Biochemist: Which surface of the target does this nanobody cover?

Structural biologist: Mainly the N-terminal helix, a second helical patch and nearby loops and strands of a Staphylococcus aureus protein containing a bacterial toxin 35 domain. All structures and binding effects here are predictions and may be mistaken.

Biochemist: Here are the sequences, numbered sequentially rather than by an antibody scheme.

Target: MQLKHMKKATQTAIKTKSFGKVLPSVANLGVNKRKHILASKHNWNKVTKNNWKDVSKVMSHVMRYGKQSRYKKSAYQKTLVMSGRTVVITYTRKNGNIYISNGWVK

Starting nanobody: QVQLQESGGGLVQAGGSLRLSCAKSGRTYDIYVYGWFRQAPGKEREFVAAIVLDIGITNYADSVKGRFTILRDKGMNTAYLQMNSLEPEDTAVYYCAALALDESTLDENLFWGQGTQVTVSS

Computed backbone of the complex, before any changes:
């Protein structure tokens, strides 16, 4: 019961599209990964400006508030609906730590 | 480890005000929600208020809307509950709670304080 009420507050935050700080797991992505994620085919412009500053904030927001599910064999994803579009971030876990693989807007 | 310590409880007459504080200490986590809960004798712990730290969005139980305000200090590890127009029915132990993510694993953790007594007399 208590966790439900705490999480209800986060659902309200999801609607506002106000973004917090960039998470270390996103901020520390290397140049090649950033270029891959920012590719025009990934449609970031549907939810934010297509540059690393703005995209990394959206990615961090999705990692905080998005719904986790399985993506492929050994990978996970977090998804969140923003501006009527689904944002997807994929990642793996190693020794509990998160390693982001990719992100896009459906 | 995140540790939460409440303060500011006490005895107050009906119609009065109190401000509760919740100080976080210990290891750095990405705390993203503070909440306040309360438990009166013989009753289950019930939700009072919550605030999302990075954007300031709040949620309140119907019984306290318009009378209680949850606040945060964004630059510090402190949340507050301003309680106005207190009624005897507000008498309870008040608990601070924090919902946090480990910055590396993103494991979600719920932390609780030990509680502070608020007693509202007629």
């Amino acid at each position: 019961m208590q966790l439900k009420h705490m999480k209800k507050a986060t659902q309200t935050a999801i609607k506002t599209k106000s973004f917090g700080k960039v998470l270390p797991s996103v901020a520390n992505l290397g140049v090649n990964k950033r270029k891959h994620i920012l590719a025009s085919k990934h449609n970031w412009n549907k939810v934010t400006k297509n540059n690393w500053k703005d995209v990394s904030k959206v990615m961090s927001h999705v990692m905080r508030y998005g719904k986790q599910s399985r993506y492929k064999k050994s990978a996970y994803q977090k998804t969140l609906v923003m501006s009527g579009r689904t944002v997807v971030i994929t990642y793996t876990r190693k020794n509990g730590n998160i390693y982001i693989s990719n992100g896009w807007v459906k | 480890q995140v540790q939460l310590q409440e303060s500011g409880g006490g005895l107050v007459q009906a119609g009065g005000s109190l401000r509760l504080s919740c100080a976080k200490s210990g290891r750095t986590y990405d705390i993203y929600v503070y909440g306040w809960f309360r438990q009166a004798p013989g009753k289950e712990r019930e939700f009072v208020a919550a605030i999302v730290l990075d954007i300031g969005i709040t949620n309140y139980a119907d019984s306290v809307k318009g009378r209680f305000t949850i606040l945060r200090d964004k630059g510090m590890n402190t949340a507050y509950l301003q309680m106005n127009s207190l009624e005897p029915e507000d008498t309870a132990v008040y608990y601070c709670a924090a919902l946090a993510l480990d910055e590396s694993t993103l494991d979600e953790n719920l932390f609780w304080g030990q509680g502070t007594q608020v007693t509202v007399s007629s």

The starting design is our first reference. What does T105V in CDR3 do?

Structural biologist: It ranks worse. The binder's T105 lies against target G96 and hydrogen-bonds through its backbone to target R93. Valine has a similar shape without the hydroxyl, but its pose is too uncertain to explain the loss.

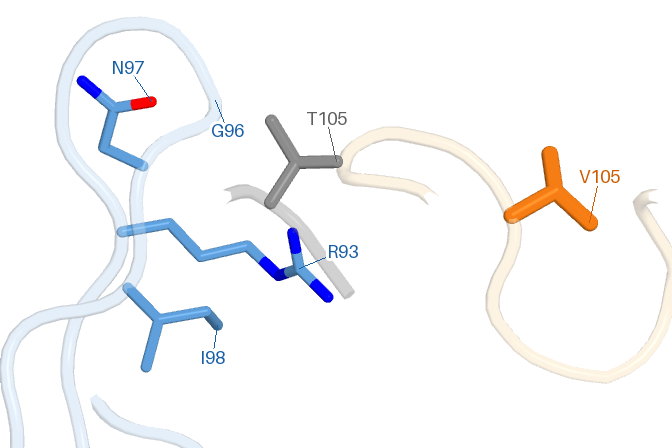
T105V laid onto the earlier design's pose near target R93, G96 and I98, with the old side chain gray, the new one orange and target residues blue. Throughout, dashed lines are the polar contacts of just the one model drawn; only those that persist from model to model count as bonds in the text.

Biochemist: And T105Q?

Structural biologist: That is also a poorer predicted binder, again without a reliable pose. Glutamine is polar but longer, so polarity alone seems insufficient.

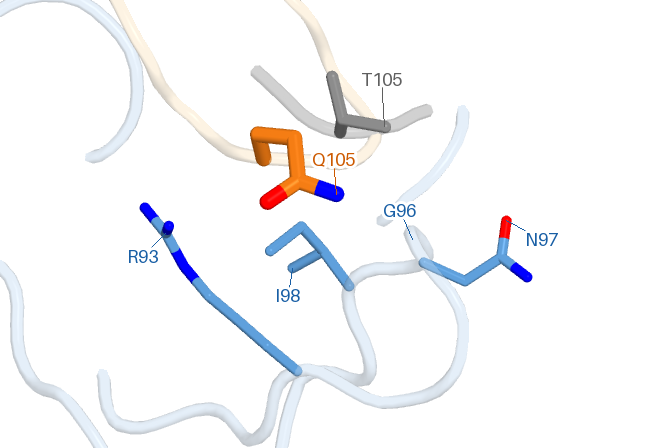
T105Q beside target R93, G96, N97 and I98.

Biochemist: What about T105S?

Structural biologist: It ranks about the same, so T105 stays. This pose is doubtful too, but the three substitutions together suggest that a small hydroxyl-bearing side chain suits the spot.

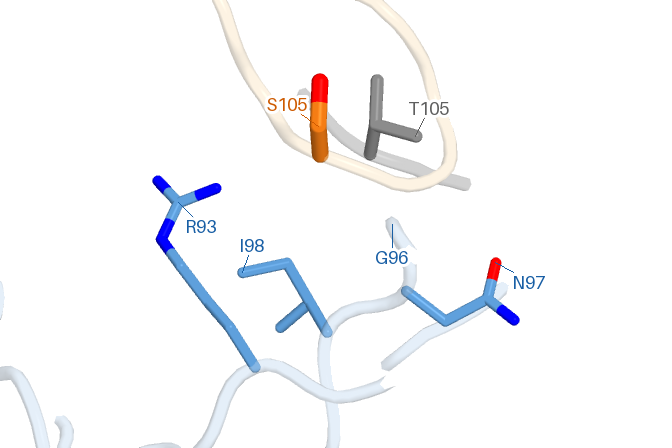
T105S with target R93, G96, N97 and I98.

Biochemist: How does V52D/I57R in CDR2 fare?

Structural biologist: It is a far better predicted binder and becomes the reference. V52 rested on target A9, whereas D52 meets target T10 and hydrogen-bonds to target Y65. I57 lay on target T12 and T16, whereas R57 hydrogen-bonds to T12 and the A9 backbone. The binder's D54 also gains hydrogen bonds to target G20 and H61. This polar network may explain the gain, but neither mutation can be credited alone.

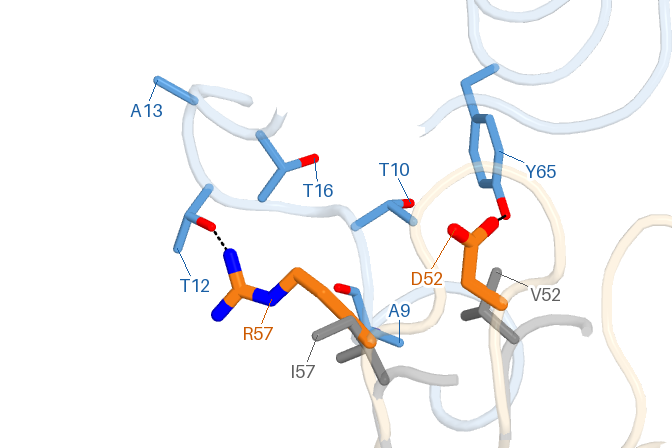
V52D/I57R among target A9, T10, T12, T16 and Y65.

Biochemist: And next door, L53S?

Structural biologist: It ranks far worse, with no dependable pose. L53 only grazes target G20, so its contacts don't explain this. The leucine may support the shape of CDR2.

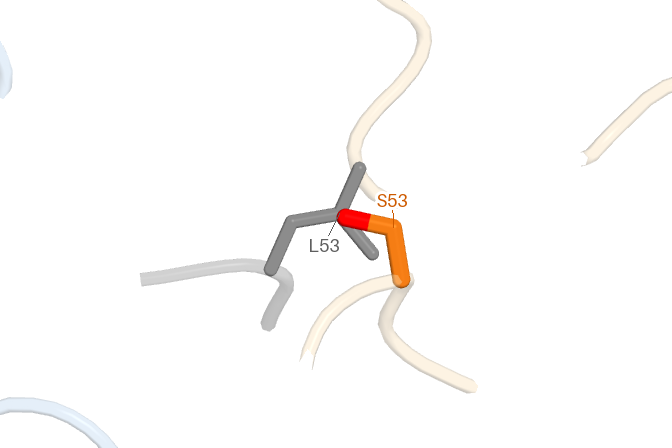
L53S, with no target residue near enough to be drawn.

Biochemist: What does L106Y do in CDR3?

Structural biologist: It is computed to be roughly neutral and isn't kept. Tyrosine retains leucine's contacts with target M63 and I98, reaches target L23 and S25, and hydrogen-bonds through its backbone to target Q68 and K78. The binder's S104 loses its backbone bond to I98, however, so gains and losses may cancel.

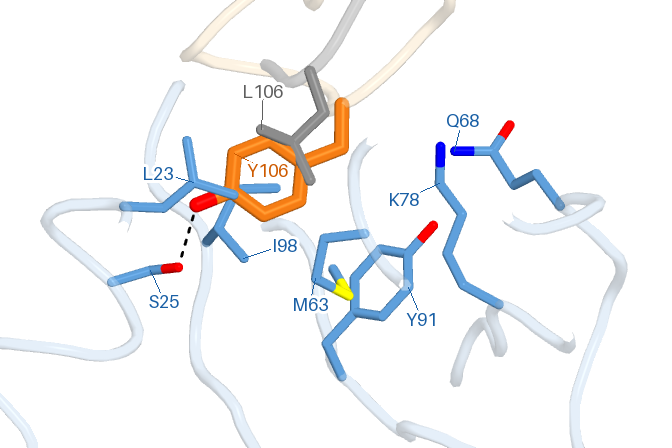
L106Y near target L23, S25, M63, Q68, K78 and I98.

Biochemist: How about D52L/D54S?

Structural biologist: The pair underperforms badly in silico. L52 touches target T10 and A13 but cannot replace the hydrogen bond to target Y65. S54 gives up a salt bridge with target R64 and hydrogen bonds to target G20 and H61. Removing two carboxylates beside a basic protein is plausibly costly, though their shares can't be separated.

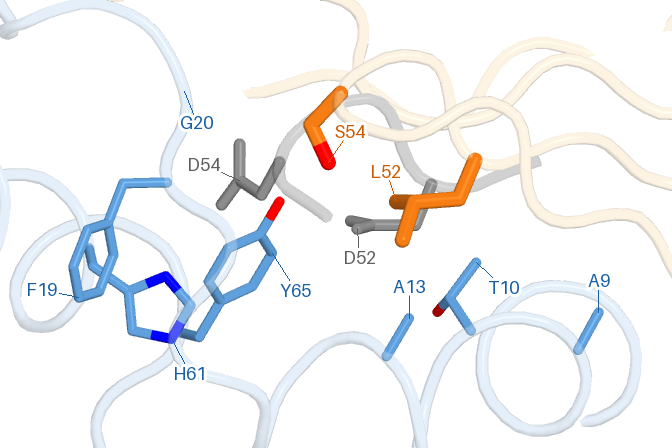
D52L/D54S near target T10, A13, G20, H61 and Y65.

Biochemist: And E108K in CDR3?

Structural biologist: It is expected to hurt. E108 sits against target L3 and forms a salt bridge with target K7. Lysine loses both and only brushes the region around target R64 and K78, probably because like charges repel.

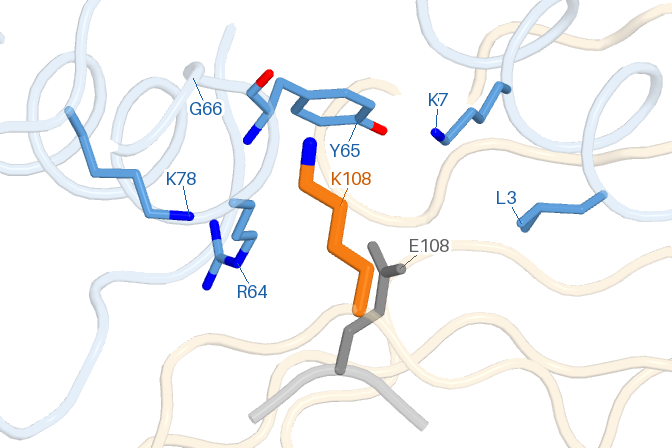
E108K with target L3, K7, R64 and K78.

Biochemist: What happens with L110P?

Structural biologist: It is computed to be strongly unfavorable. The binder's L110, late in CDR3, covers target M6. The variant has no trustworthy pose, but proline could both remove that hydrophobic contact and distort the loop.

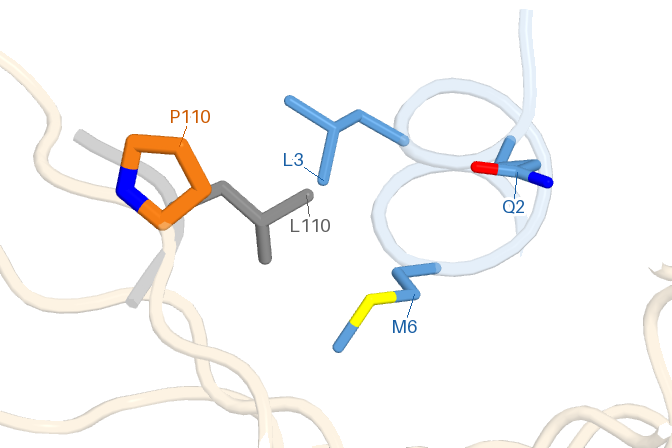
L110P beside target Q2, L3 and M6.

Biochemist: And Y32K in CDR1?

Structural biologist: It ranks worse. The tyrosine ring lies against target R64 and Y65, while lysine keeps Y65 and trades R64 for target T10. The binder's D52 also loses its bond to Y65. An aromatic ring likely suits an arginine neighbor better than another positive charge does.

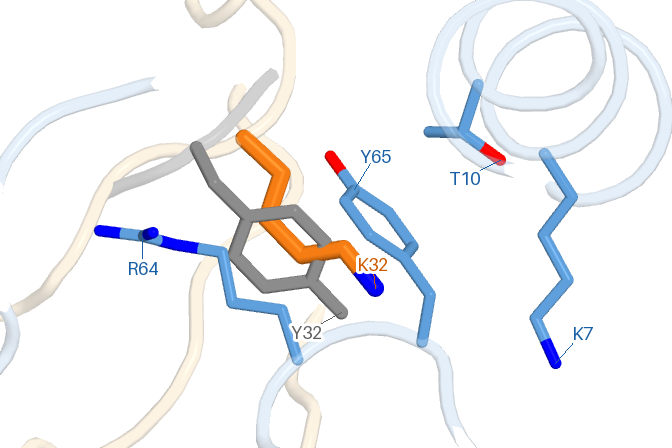
Y32K near target K7, T10, R64 and Y65.

Biochemist: What about L106G?

Structural biologist: It outperforms the reference in silico and replaces it. Leucine's packing against target M63 and I98 disappears, but the glycine backbone hydrogen-bonds to target K78, and the binder's L101 shifts onto target L23 and M63. Flexibility may let CDR3 settle differently. Since tyrosine was neutral, bulk here seems tolerated but unnecessary.

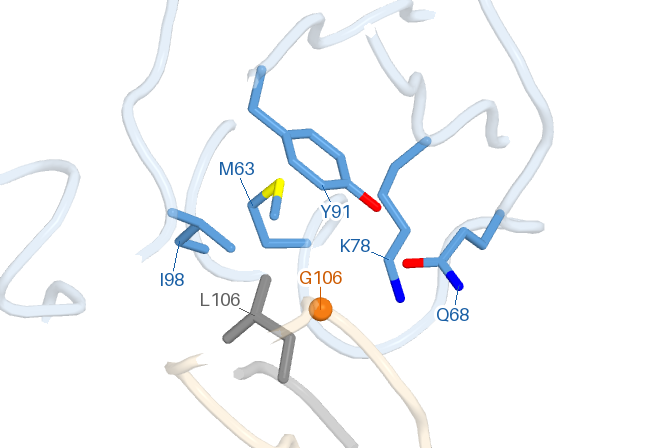
L106G with target M63, Q68, K78 and I98.

Biochemist: How does D30Y in CDR1 compare?

Structural biologist: It is expected to help, and is carried forward. D30 touched target L23 and formed a salt bridge with target R64. Tyrosine keeps L23 and both lies against and hydrogen-bonds to R64. Its broad ring apparently more than repays the lost charge pair.

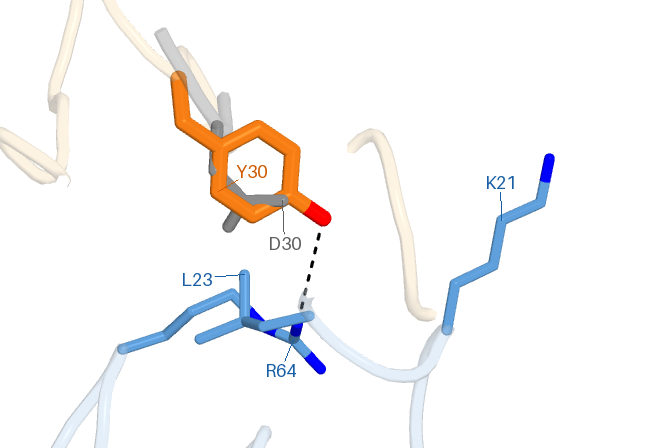
D30Y beside target K21, L23 and R64.

Biochemist: And L99V in CDR3?

Structural biologist: That is a much poorer predicted binder. L99 presses against target M6 and K7. Valine may be too short to reach them, though its pose is too uncertain to tell.

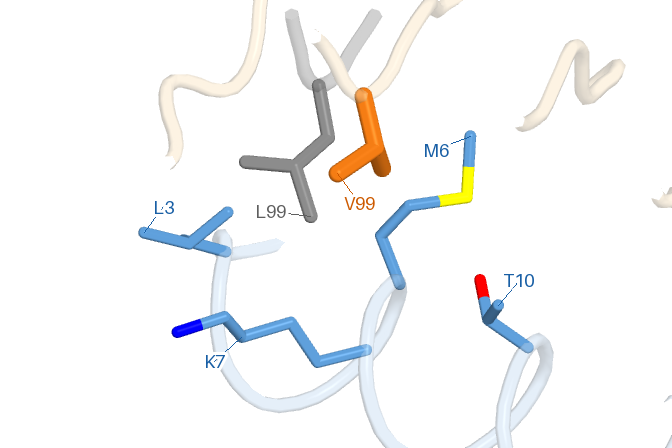
L99V near target L3, M6, K7 and T10.

Biochemist: What does R57I, restoring the original residue, do?

Structural biologist: It ranks better and becomes the reference. By now R57 merely rests on target T12, without its earlier hydrogen bonds. Isoleucine covers target A9, T12 and A13, small residues that should suit a compact hydrophobic partner. This hints that D52 drove the earlier paired gain, though other positions have changed since.

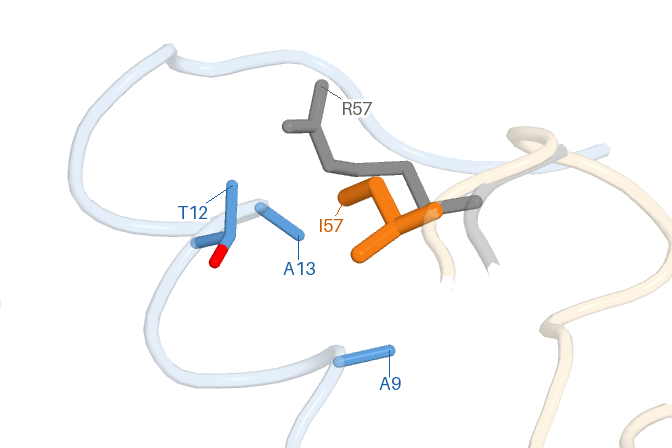
R57I against target A9, T12 and A13.

Biochemist: And I55T/G106T?

Structural biologist: The combination ranks far worse and cannot be placed reliably. In the reference, I55 covers the target loop of S18, F19 and G20, and the G106 backbone bonds to target Q68 and K78. Threonine could weaken the first patch or restrict the backbone at the second; either might be responsible.

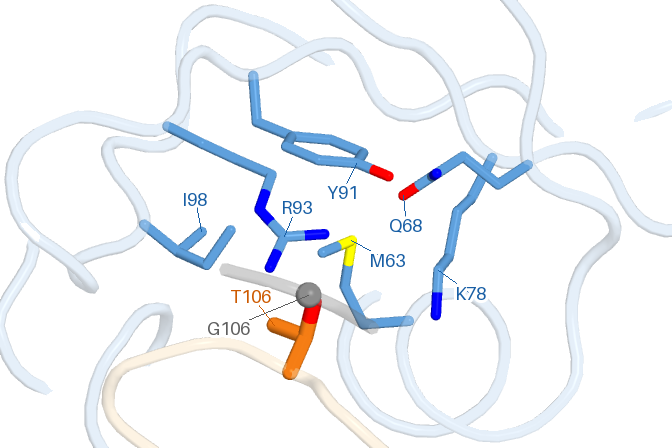
G106T near target M63, Q68, K78, R93 and I98.

Biochemist: What about D52N/S104G?

Structural biologist: It is computed to be highly unfavorable. N52 keeps the hydrogen bond to target Y65 and adds one to the target A9 backbone, but is uncharged. G104 gives up serine's packing on target G96, and the binder's Y32 loses its hold on target R64. Lost charge or a looser CDR3 could be the cause, but the pair doesn't distinguish them.

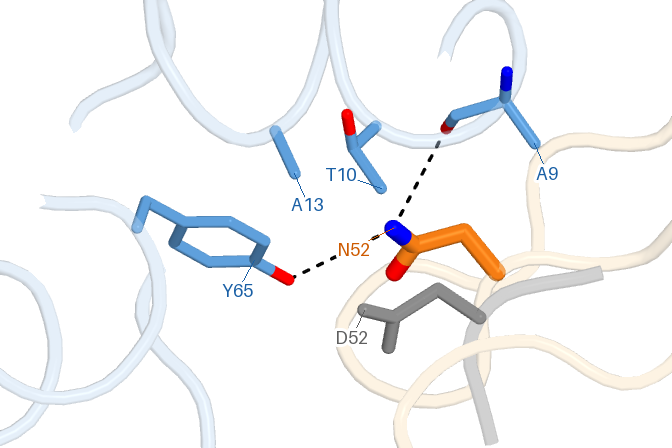
D52N with target A9, T10, A13 and Y65.

Biochemist: Which design is best overall?

Structural biologist: The one carrying D30Y/V52D/L106G, with isoleucine back at 57. It is a far better predicted binder than the start, and its interface is modelled with confidence.

Final nanobody: QVQLQESGGGLVQAGGSLRLSCAKSGRTYYIYVYGWFRQAPGKEREFVAAIDLDIGITNYADSVKGRFTILRDKGMNTAYLQMNSLEPEDTAVYYCAALALDESTGDENLFWGQGTQVTVSS

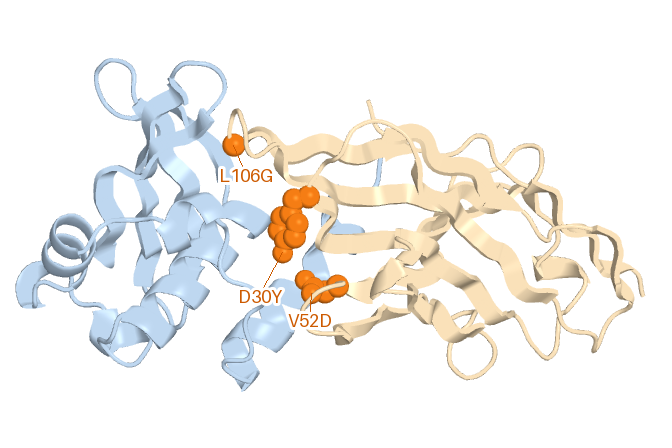
The whole final complex, with the target pale blue, the binder pale orange and side chains that differ from the start as orange spheres.

Biochemist: So what does this target want from a binder?

Structural biologist: The predictions favor hydrophobic cover for its N-terminal helix: binder L99, L110 and F37 around target M6, and binder I57 farther along, with I55 on the following loop. Around target R64 and Y65, they favor tyrosines at binder positions 30 and 32 and aspartates at 52 and 54, although the aspartates were only changed in pairs of mutations. In CDR3 they favor an acid at 108 facing target K7, threonine or serine at 105, and glycine at 106, whose backbone meets the target's strands.

They disfavor lysine at 32 or 108, stripping the CDR2 acids, shortening L99, proline at 110 and serine at 53, even though that position makes hardly any contact.